User: The target is adenine phosphoribosyltransferase from Microbulbifer.

Target sequence: MSIEHLFDYHPYRGGNNPNHTGASAQLLKFKNGDPQAVQFFTDHVATKLRATIPSSTGFSVATVPSSTAGKAHKGFGPMIRLLKGSFPEIRNSGNLLQRISSIPSLHKGGNRAASVHQSSLVAANSIVSGEIVVLLDDVTTTGNSLQVAERLLQQAGANVVLTLALCKTV

Starting minibinder: RRKTAAEERALRAFLRLMRKLARRASATLEAFFRALSRVPPENIRVIKDGDGNRIFSFRSPEGVNYAVYVPKELLAAQ

All structures and binding effects here are computed predictions, not measurements.

The first design changes binder Ser26 to Asp and Phe32 to Glu. Ser26 has no stable contact, while Phe32 rests on target Ile100. Is the interaction likely to be reinforced?

Model: No, likely undermined, and severely. Asp26 only grazes target Ile100, while Glu32 leaves it and brushes Ala123 and Asn125. Trading an aromatic ring for a charge beside a hydrophobic residue is probably costly, though neither substitution is tested alone. The starting design remains the incumbent, on which the next is built.

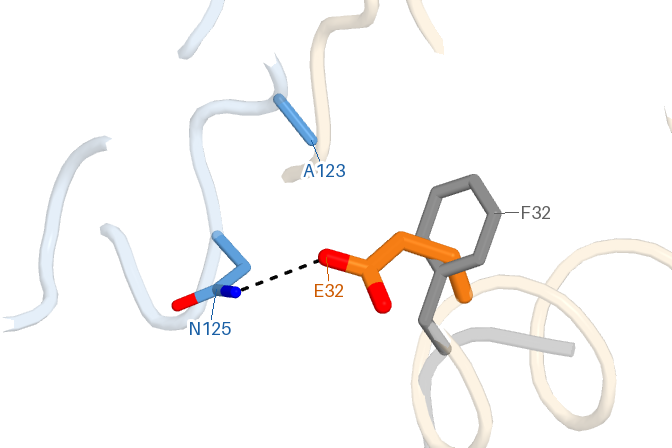
Phe32 to Glu near target Ala123 and Asn125, with the old binder laid onto the new pose (old side chain gray, new orange, target residues blue). In every panel, a dashed line is a polar contact in that particular model; the text counts only contacts that most of the models share.

User: Binder Tyr69 lies against target Val148 and Leu152. Does Tyr69 to Glu, again with Ser26 to Asp, compromise recognition?

Model: Yes, predicted recognition is compromised. Asp26 makes no lasting contact. Glu69 keeps the tyrosine's partners and adds a salt bridge to target Arg151, but binder Ile55 and Ala67 lose target Leu152. The charge pair may not repay the lost hydrophobic packing.

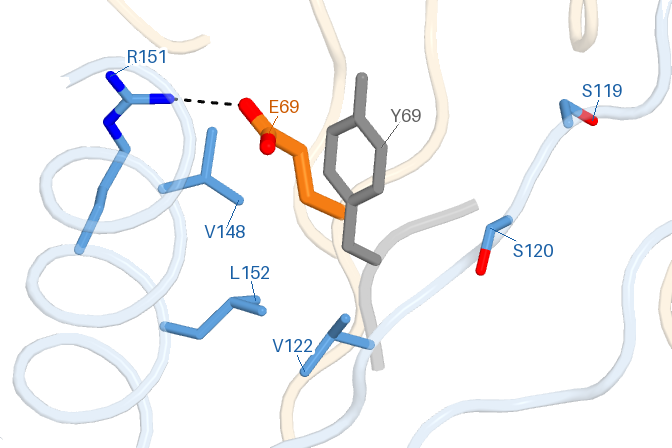
Tyr69 to Glu, with target Val148, Arg151 and Leu152.

User: Binder Phe33 contacts target Ile100, and binder Ala67 meets target Leu152 and Gln155. Rate Phe33 to Tyr with Ala67 to Gln for binding.

Model: Harmful, most likely. Tyr33 hardly reaches Ile100, and Gln67 exchanges Leu152 for target Ala156, whose backbone loses its hydrogen bond from binder Asn65. Both substitutions add polarity beside hydrophobic residues, which could explain the decline.

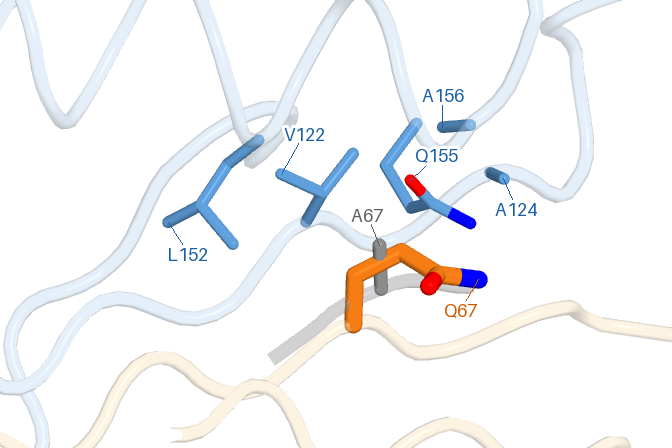
Ala67 to Gln, with target Leu152, Gln155 and Ala156.

User: Next to Ala67 on the binder's third strand, Val68 touches target Ile100. Which direction does binding move with Ala67 to His and Val68 to Phe?

Model: Sharply downward, in the prediction. His67 gains target Ala123 and Ala156 but loses Leu152, and Phe68 adds target Ser120 and Val122. Binder Asn65 lets go of Ala156, suggesting that the added bulk unseats the strand.

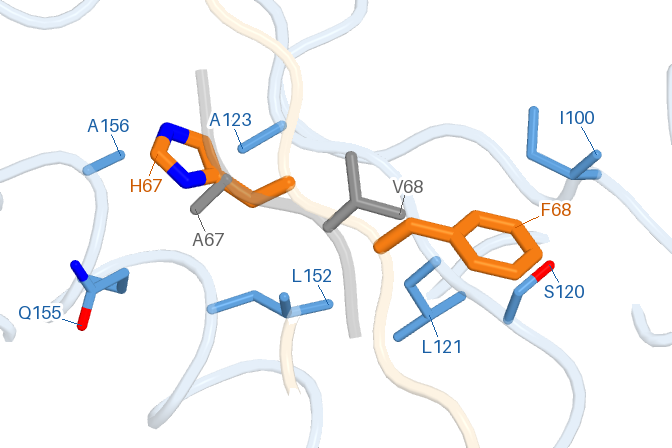
Ala67 to His and Val68 to Phe, with target Ile100, Ala123, Gln155 and Ala156.

User: Consider Leu29 to Val, Asp49 to Ser, Ile55 to Leu and Tyr66 to Val. Leu29 contacts target Gln98 and Ile100, Asp49 forms a salt bridge with target Arg151, Ile55 meets target Leu152 and Gln155, and Tyr66 skims target Ala124. Is the interaction likely to be reinforced?

Model: No, it is predicted to be greatly undermined. Val29 and Val66 keep similar contacts, but Ser49 cannot form the salt bridge, Leu55 loses Gln155, and binder Leu21 leaves Ile100. These losses may add up, and their shares cannot be separated.

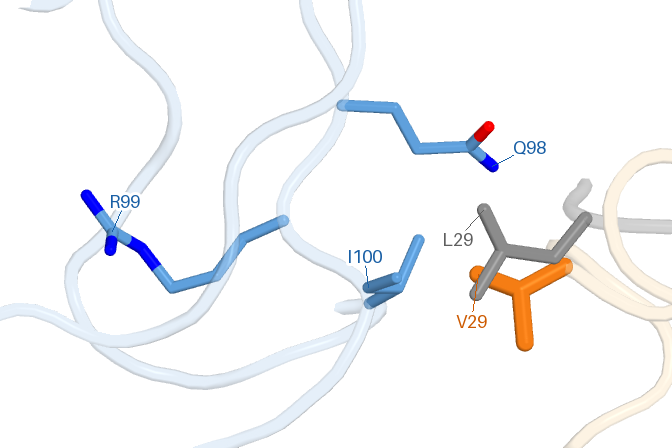
Leu29 to Val, with target Gln98, Arg99 and Ile100.

User: Back on the incumbent, Ile55 meets target Leu152 and Gln155, and Tyr66 skims target Ala124. Does Ile55 to Ser with Tyr66 to Gln compromise recognition?

Model: Yes, modelled recognition is compromised. Gln66 gains a hydrogen bond to target Asn125, but Ser55 scarcely reaches the isoleucine's partners, and binder Phe32 loses target Ile100. The new bond seems a poor trade for that packing.

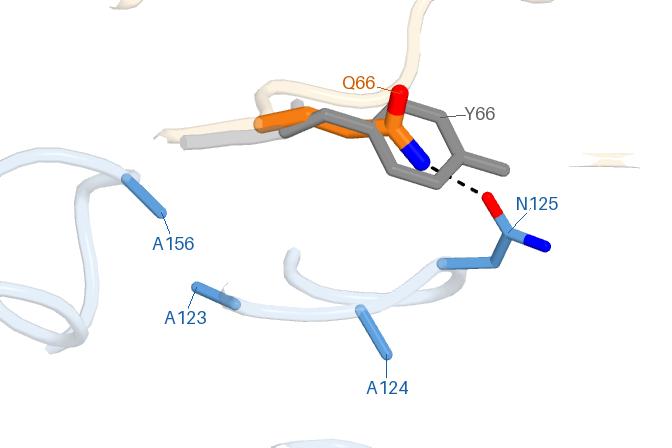
Tyr66 to Gln, with target Ala124 and Asn125.

User: Binder Thr28 hydrogen-bonds to target Gln98, Asp49 pairs with target Arg151, Asn65 bonds to the backbone of target Ala156, and Tyr69 covers target Val148 and Leu152. Rate Thr28 to Ser, Asp49 to Glu, Asn65 to Gln and Tyr69 to Ser together.

Model: Harmful, by the prediction. Ser28 and Glu49 preserve their interactions, and Ser69 gains a backbone hydrogen bond with target Leu121. However, Ser69 no longer covers Val148, and the longer Gln65 loses the bond to Ala156. Either loss could matter.

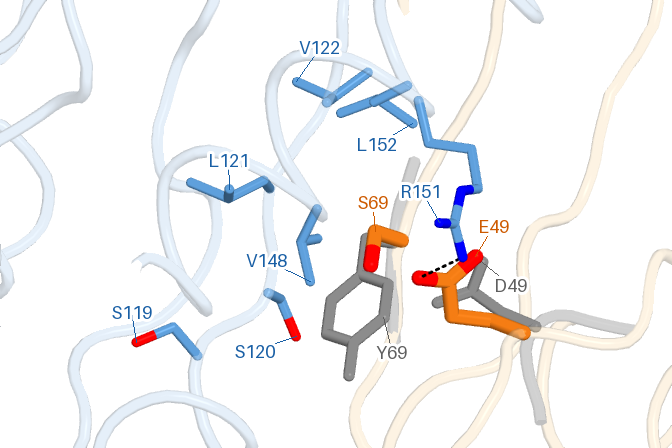
Tyr69 to Ser and Asp49 to Glu, with target Leu121, Val148, Arg151 and Leu152.

User: Binder Gly63 has no regular partner, Tyr69 covers target Val148 and Leu152, Pro71 grazes target Ser119 and Ser120, and Glu73 grazes target Val116. Which direction does binding move with Gly63 to Tyr, Tyr69 to Ala, Pro71 to Ile and Glu73 to Asp?

Model: Predicted binding moves far downward, so the starting design is still the incumbent. No reliable bound arrangement emerges, leaving the new contacts unknown. Removing the ring at position 69 is one possible cause.

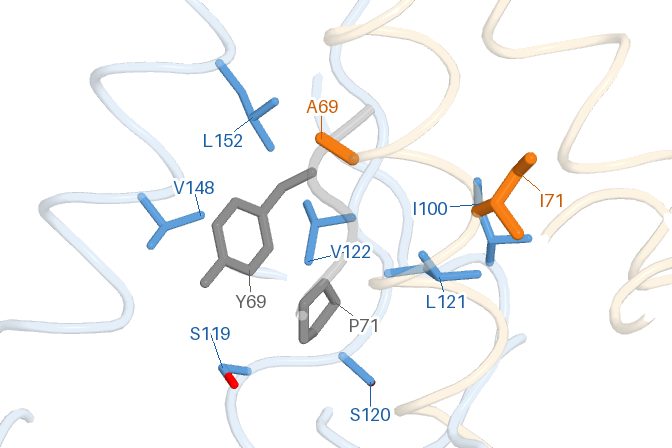
Tyr69 to Ala and Pro71 to Ile, laid onto the incumbent's pose, with target Ser119, Ser120, Val148 and Leu152.

User: Take Leu21 to Met, Phe33 to Met, Arg45 to Lys and Ile47 to Val. Leu21 contacts target Ile100 and Ser101, and Phe33 also meets Ile100. Arg45 brushes target Gln155, while Ile47 sits against it. Is the interaction likely to be reinforced?

Model: Yes, likely reinforced, and this design becomes the incumbent. Met21 spans target Ile100 and Leu121, Met33 has no stable contact, and Lys45 and Val47 behave like their predecessors. Binder Ser57 and Arg59 gain hydrogen bonds to target Gln155 and Ser129, respectively. In this model, the binder's third strand pairs with the target's backbone at Ala124, Ser126 and Ile127. Flexible Met21 may help the binder settle there, but no substitution can take sole credit.

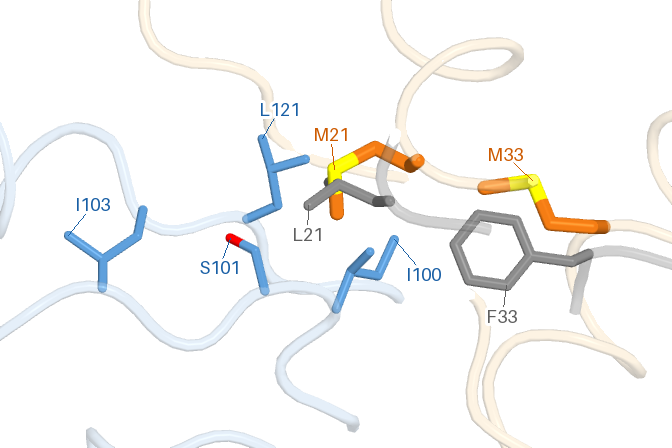
Leu21 to Met and Phe33 to Met, with target Ile100, Ser101 and Leu121.

User: Binder Asn65 now hydrogen-bonds with target Ser126, Ile127, Ser129 and Ala156. Val68 meets target Ala123, Pro71 skims target Ser120 and Leu121, and Leu74 contacts target Ser119 and Leu121. Do Asn65 to Pro, Val68 to Leu, Pro71 to Asp and Leu74 to Ile compromise recognition?

Model: Yes, predicted recognition is severely compromised, and the binder cannot be placed with confidence. Proline is a natural suspect, since it lacks both the backbone NH used in strand pairing and asparagine's amide, though the other substitutions may contribute.

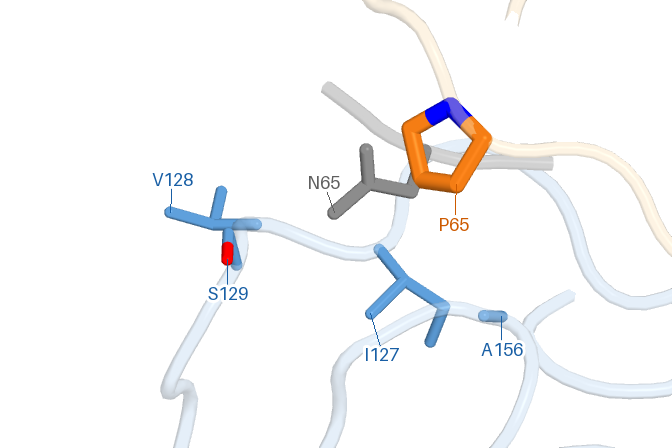
Asn65 to Pro, with target Ile127, Ser129 and Ala156.

User: The incumbent's Phe32 and Val68 both rest on target Ala123. Rate Phe32 to Ala with Val68 to Ala.

Model: Very harmful, most likely. Ala32 loses contact, and Ala68 only brushes target Leu121 through Ala123 and Leu152. Binder Ser57 and Tyr66 also lose hydrogen bonds. Shortening both side chains probably hollows out the hydrophobic packing.

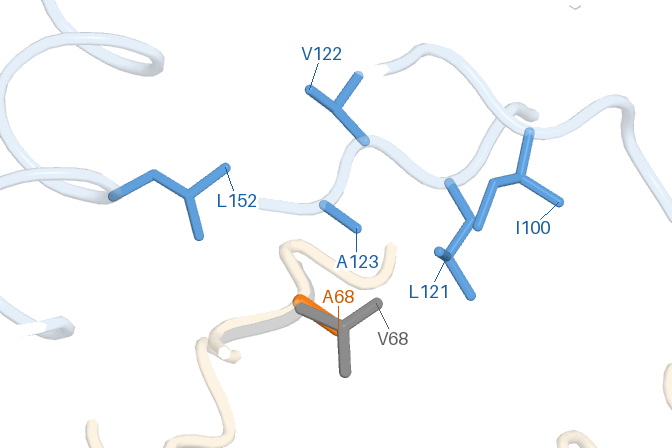
Val68 to Ala, with target Leu121, Val122, Ala123 and Leu152.

User: Binder Leu29 touches target Ile100, Val64 touches target Ser126, and Glu73 has no steady partner. Ala67 pairs with the backbone of target Ala124 and nestles against target Leu152 and Ala156. Which direction does binding move with Leu29 to Phe, Val64 to Ser, Ala67 to Asp and Glu73 to Asp?

Model: Steeply downward, as computed, with no trustworthy pose to inspect. Asp67 would put a charge in a snug, nonpolar site. That inference fits the setbacks with Gln and His there, although each comes with other substitutions.

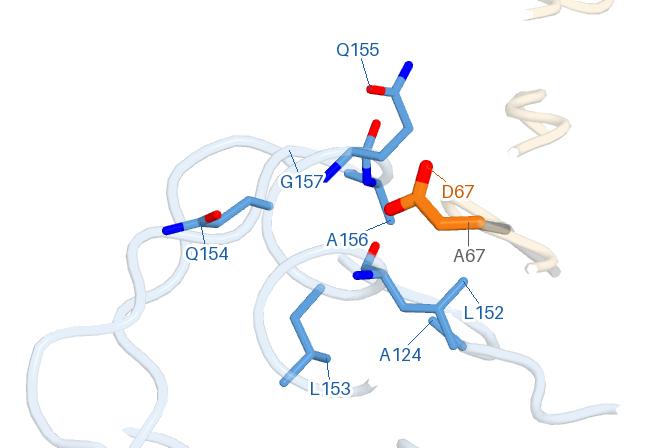
Ala67 to Asp, laid onto the incumbent's pose, with target Ala124, Leu152 and Ala156.

User: Binder Arg59 hydrogen-bonds to target Ser129, and Val70 leans on target Leu121. Is the interaction likely to be reinforced by Arg59 to Gly and Val70 to Ile?

Model: No, likely left about as is, so the incumbent stays. Ile70 keeps Leu121, while Gly59 loses Ser129. That bond may be dispensable, or its loss may be offset, perhaps by binder Thr28 newly meeting target Ile100.

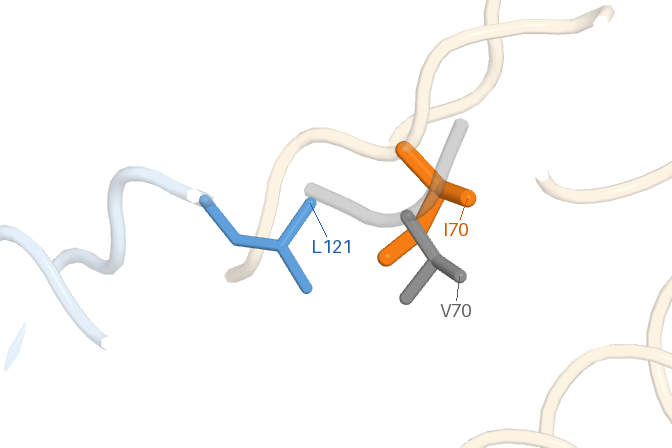
Val70 to Ile, with target Leu121.

User: Besides those contacts of Arg59 and Val70, binder Tyr66 lies on target Asn125 and bonds to Ser126, and Val68 meets target Ala123. Do Arg59 to Tyr, Tyr66 to Met, Val68 to Met and Val70 to Phe compromise recognition?

Model: Yes, recognition is expected to suffer badly. The modelled placement is too uncertain for contacts to explain why. Valine favors strands, so replacing both with longer side chains might disturb the pairing or crowd the target.

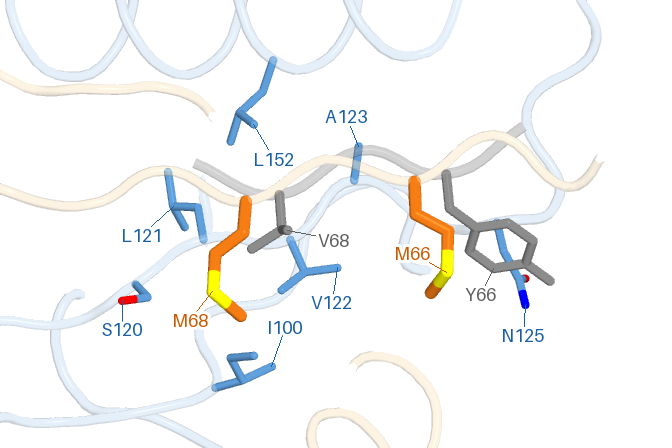
Val68 to Met and Tyr66 to Met, with target Leu121, Ala123 and Asn125.

User: Binder Leu29 sits against target Ile100, and Val64 against target Ser126. Rate Leu29 to Thr with Val64 to Tyr.

Model: Beneficial, most likely, and both carry forward into a new incumbent. Thr29 keeps Ile100 while its hydroxyl bonds to the backbone of target Ser101. Tyr64 keeps Ser126 and extends to target Val128. Each adds an interaction while retaining the old one, which plausibly outweighs binder Val70 losing target Leu121.

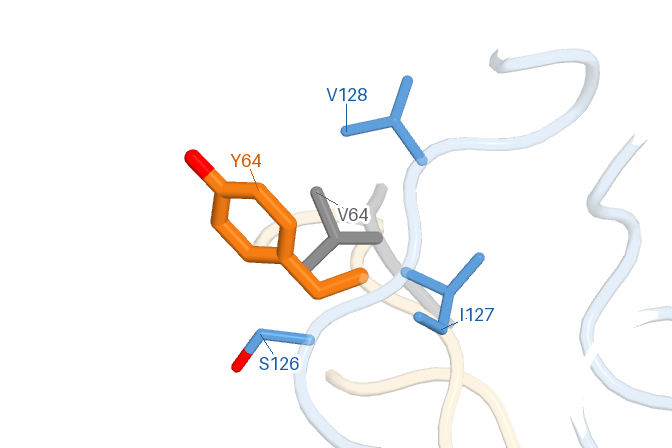
Val64 to Tyr, with target Ser126, Ile127 and Val128.

User: Alongside those contacts of Thr29 and Tyr64, binder Met21 touches target Ile100, Ser101 and Leu121, and Phe32 touches target Ile100 and Ala123. Which direction does binding move with Met21 to Leu, Thr29 to Asn, Phe32 to Leu and Tyr64 to Val?

Model: Downward, in the prediction. Leu21 shifts to target Ile103, Asn29 loses the bond to Ser101, Leu32 only grazes Ala123, and Val64 misses target Val128. A looser hold around Ile100 is a plausible reason.

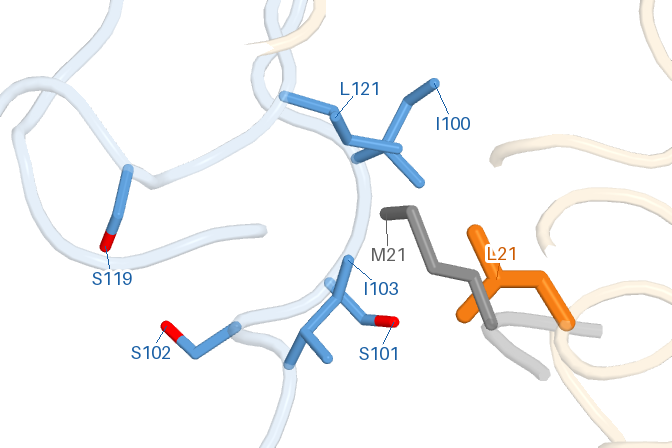
Met21 to Leu, with target Ile100, Ser101, Ile103 and Leu121.

User: Which design is best overall?

Model: The incumbent, predicted to bind far better than the start, with a confidently modelled interface. It carries Leu21 to Met, Leu29 to Thr, Phe33 to Met, Arg45 to Lys, Ile47 to Val and Val64 to Tyr.

Final sequence: RRKTAAEERALRAFLRLMRKMARRASATTEAFMRALSRVPPENIKVVKDGDGNRIFSFRSPEGYNYAVYVPKELLAAQ

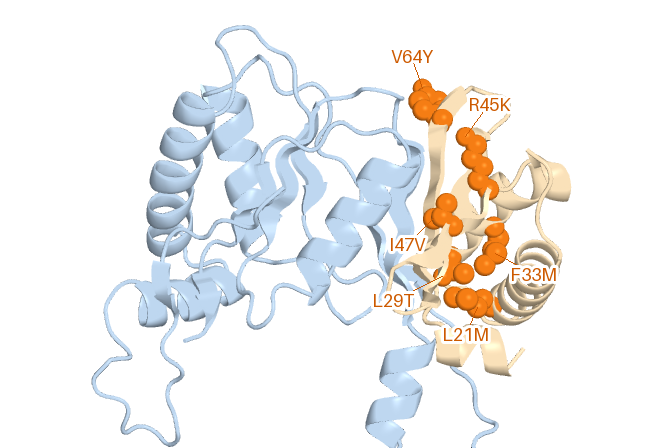
The final complex, with the target pale blue, the binder pale orange and side chains that differ from the start as orange spheres.

User: What does this target want from a binder?

Model: The predictions favor a binder strand whose backbone, at positions 65, 67 and 69, pairs with target Val122, Ala124, Ser126 and Ile127. Along it, they favor a hydrogen-bonding Asn65, a small Ala67, a compact Val68 and tyrosines at 64, 66 and 69, the last covering target Val148 and Leu152.

Around target Ile100, they favor the binder's flexible Met21, aromatic Phe32 and Thr29, which both packs and hydrogen-bonds. Against the target helix bearing Leu152 and Gln155, they favor nonpolar Val47 and Ile55, with a hydrogen bond from Ser57.

Because substitutions come in groups, individual preferences remain inferences. The predictions argue against binders with proline at 65, bulk or charge at 67, a larger or smaller residue at 68, or no ring at 32 or 69, and against giving up hydrophobic packing for a new polar contact.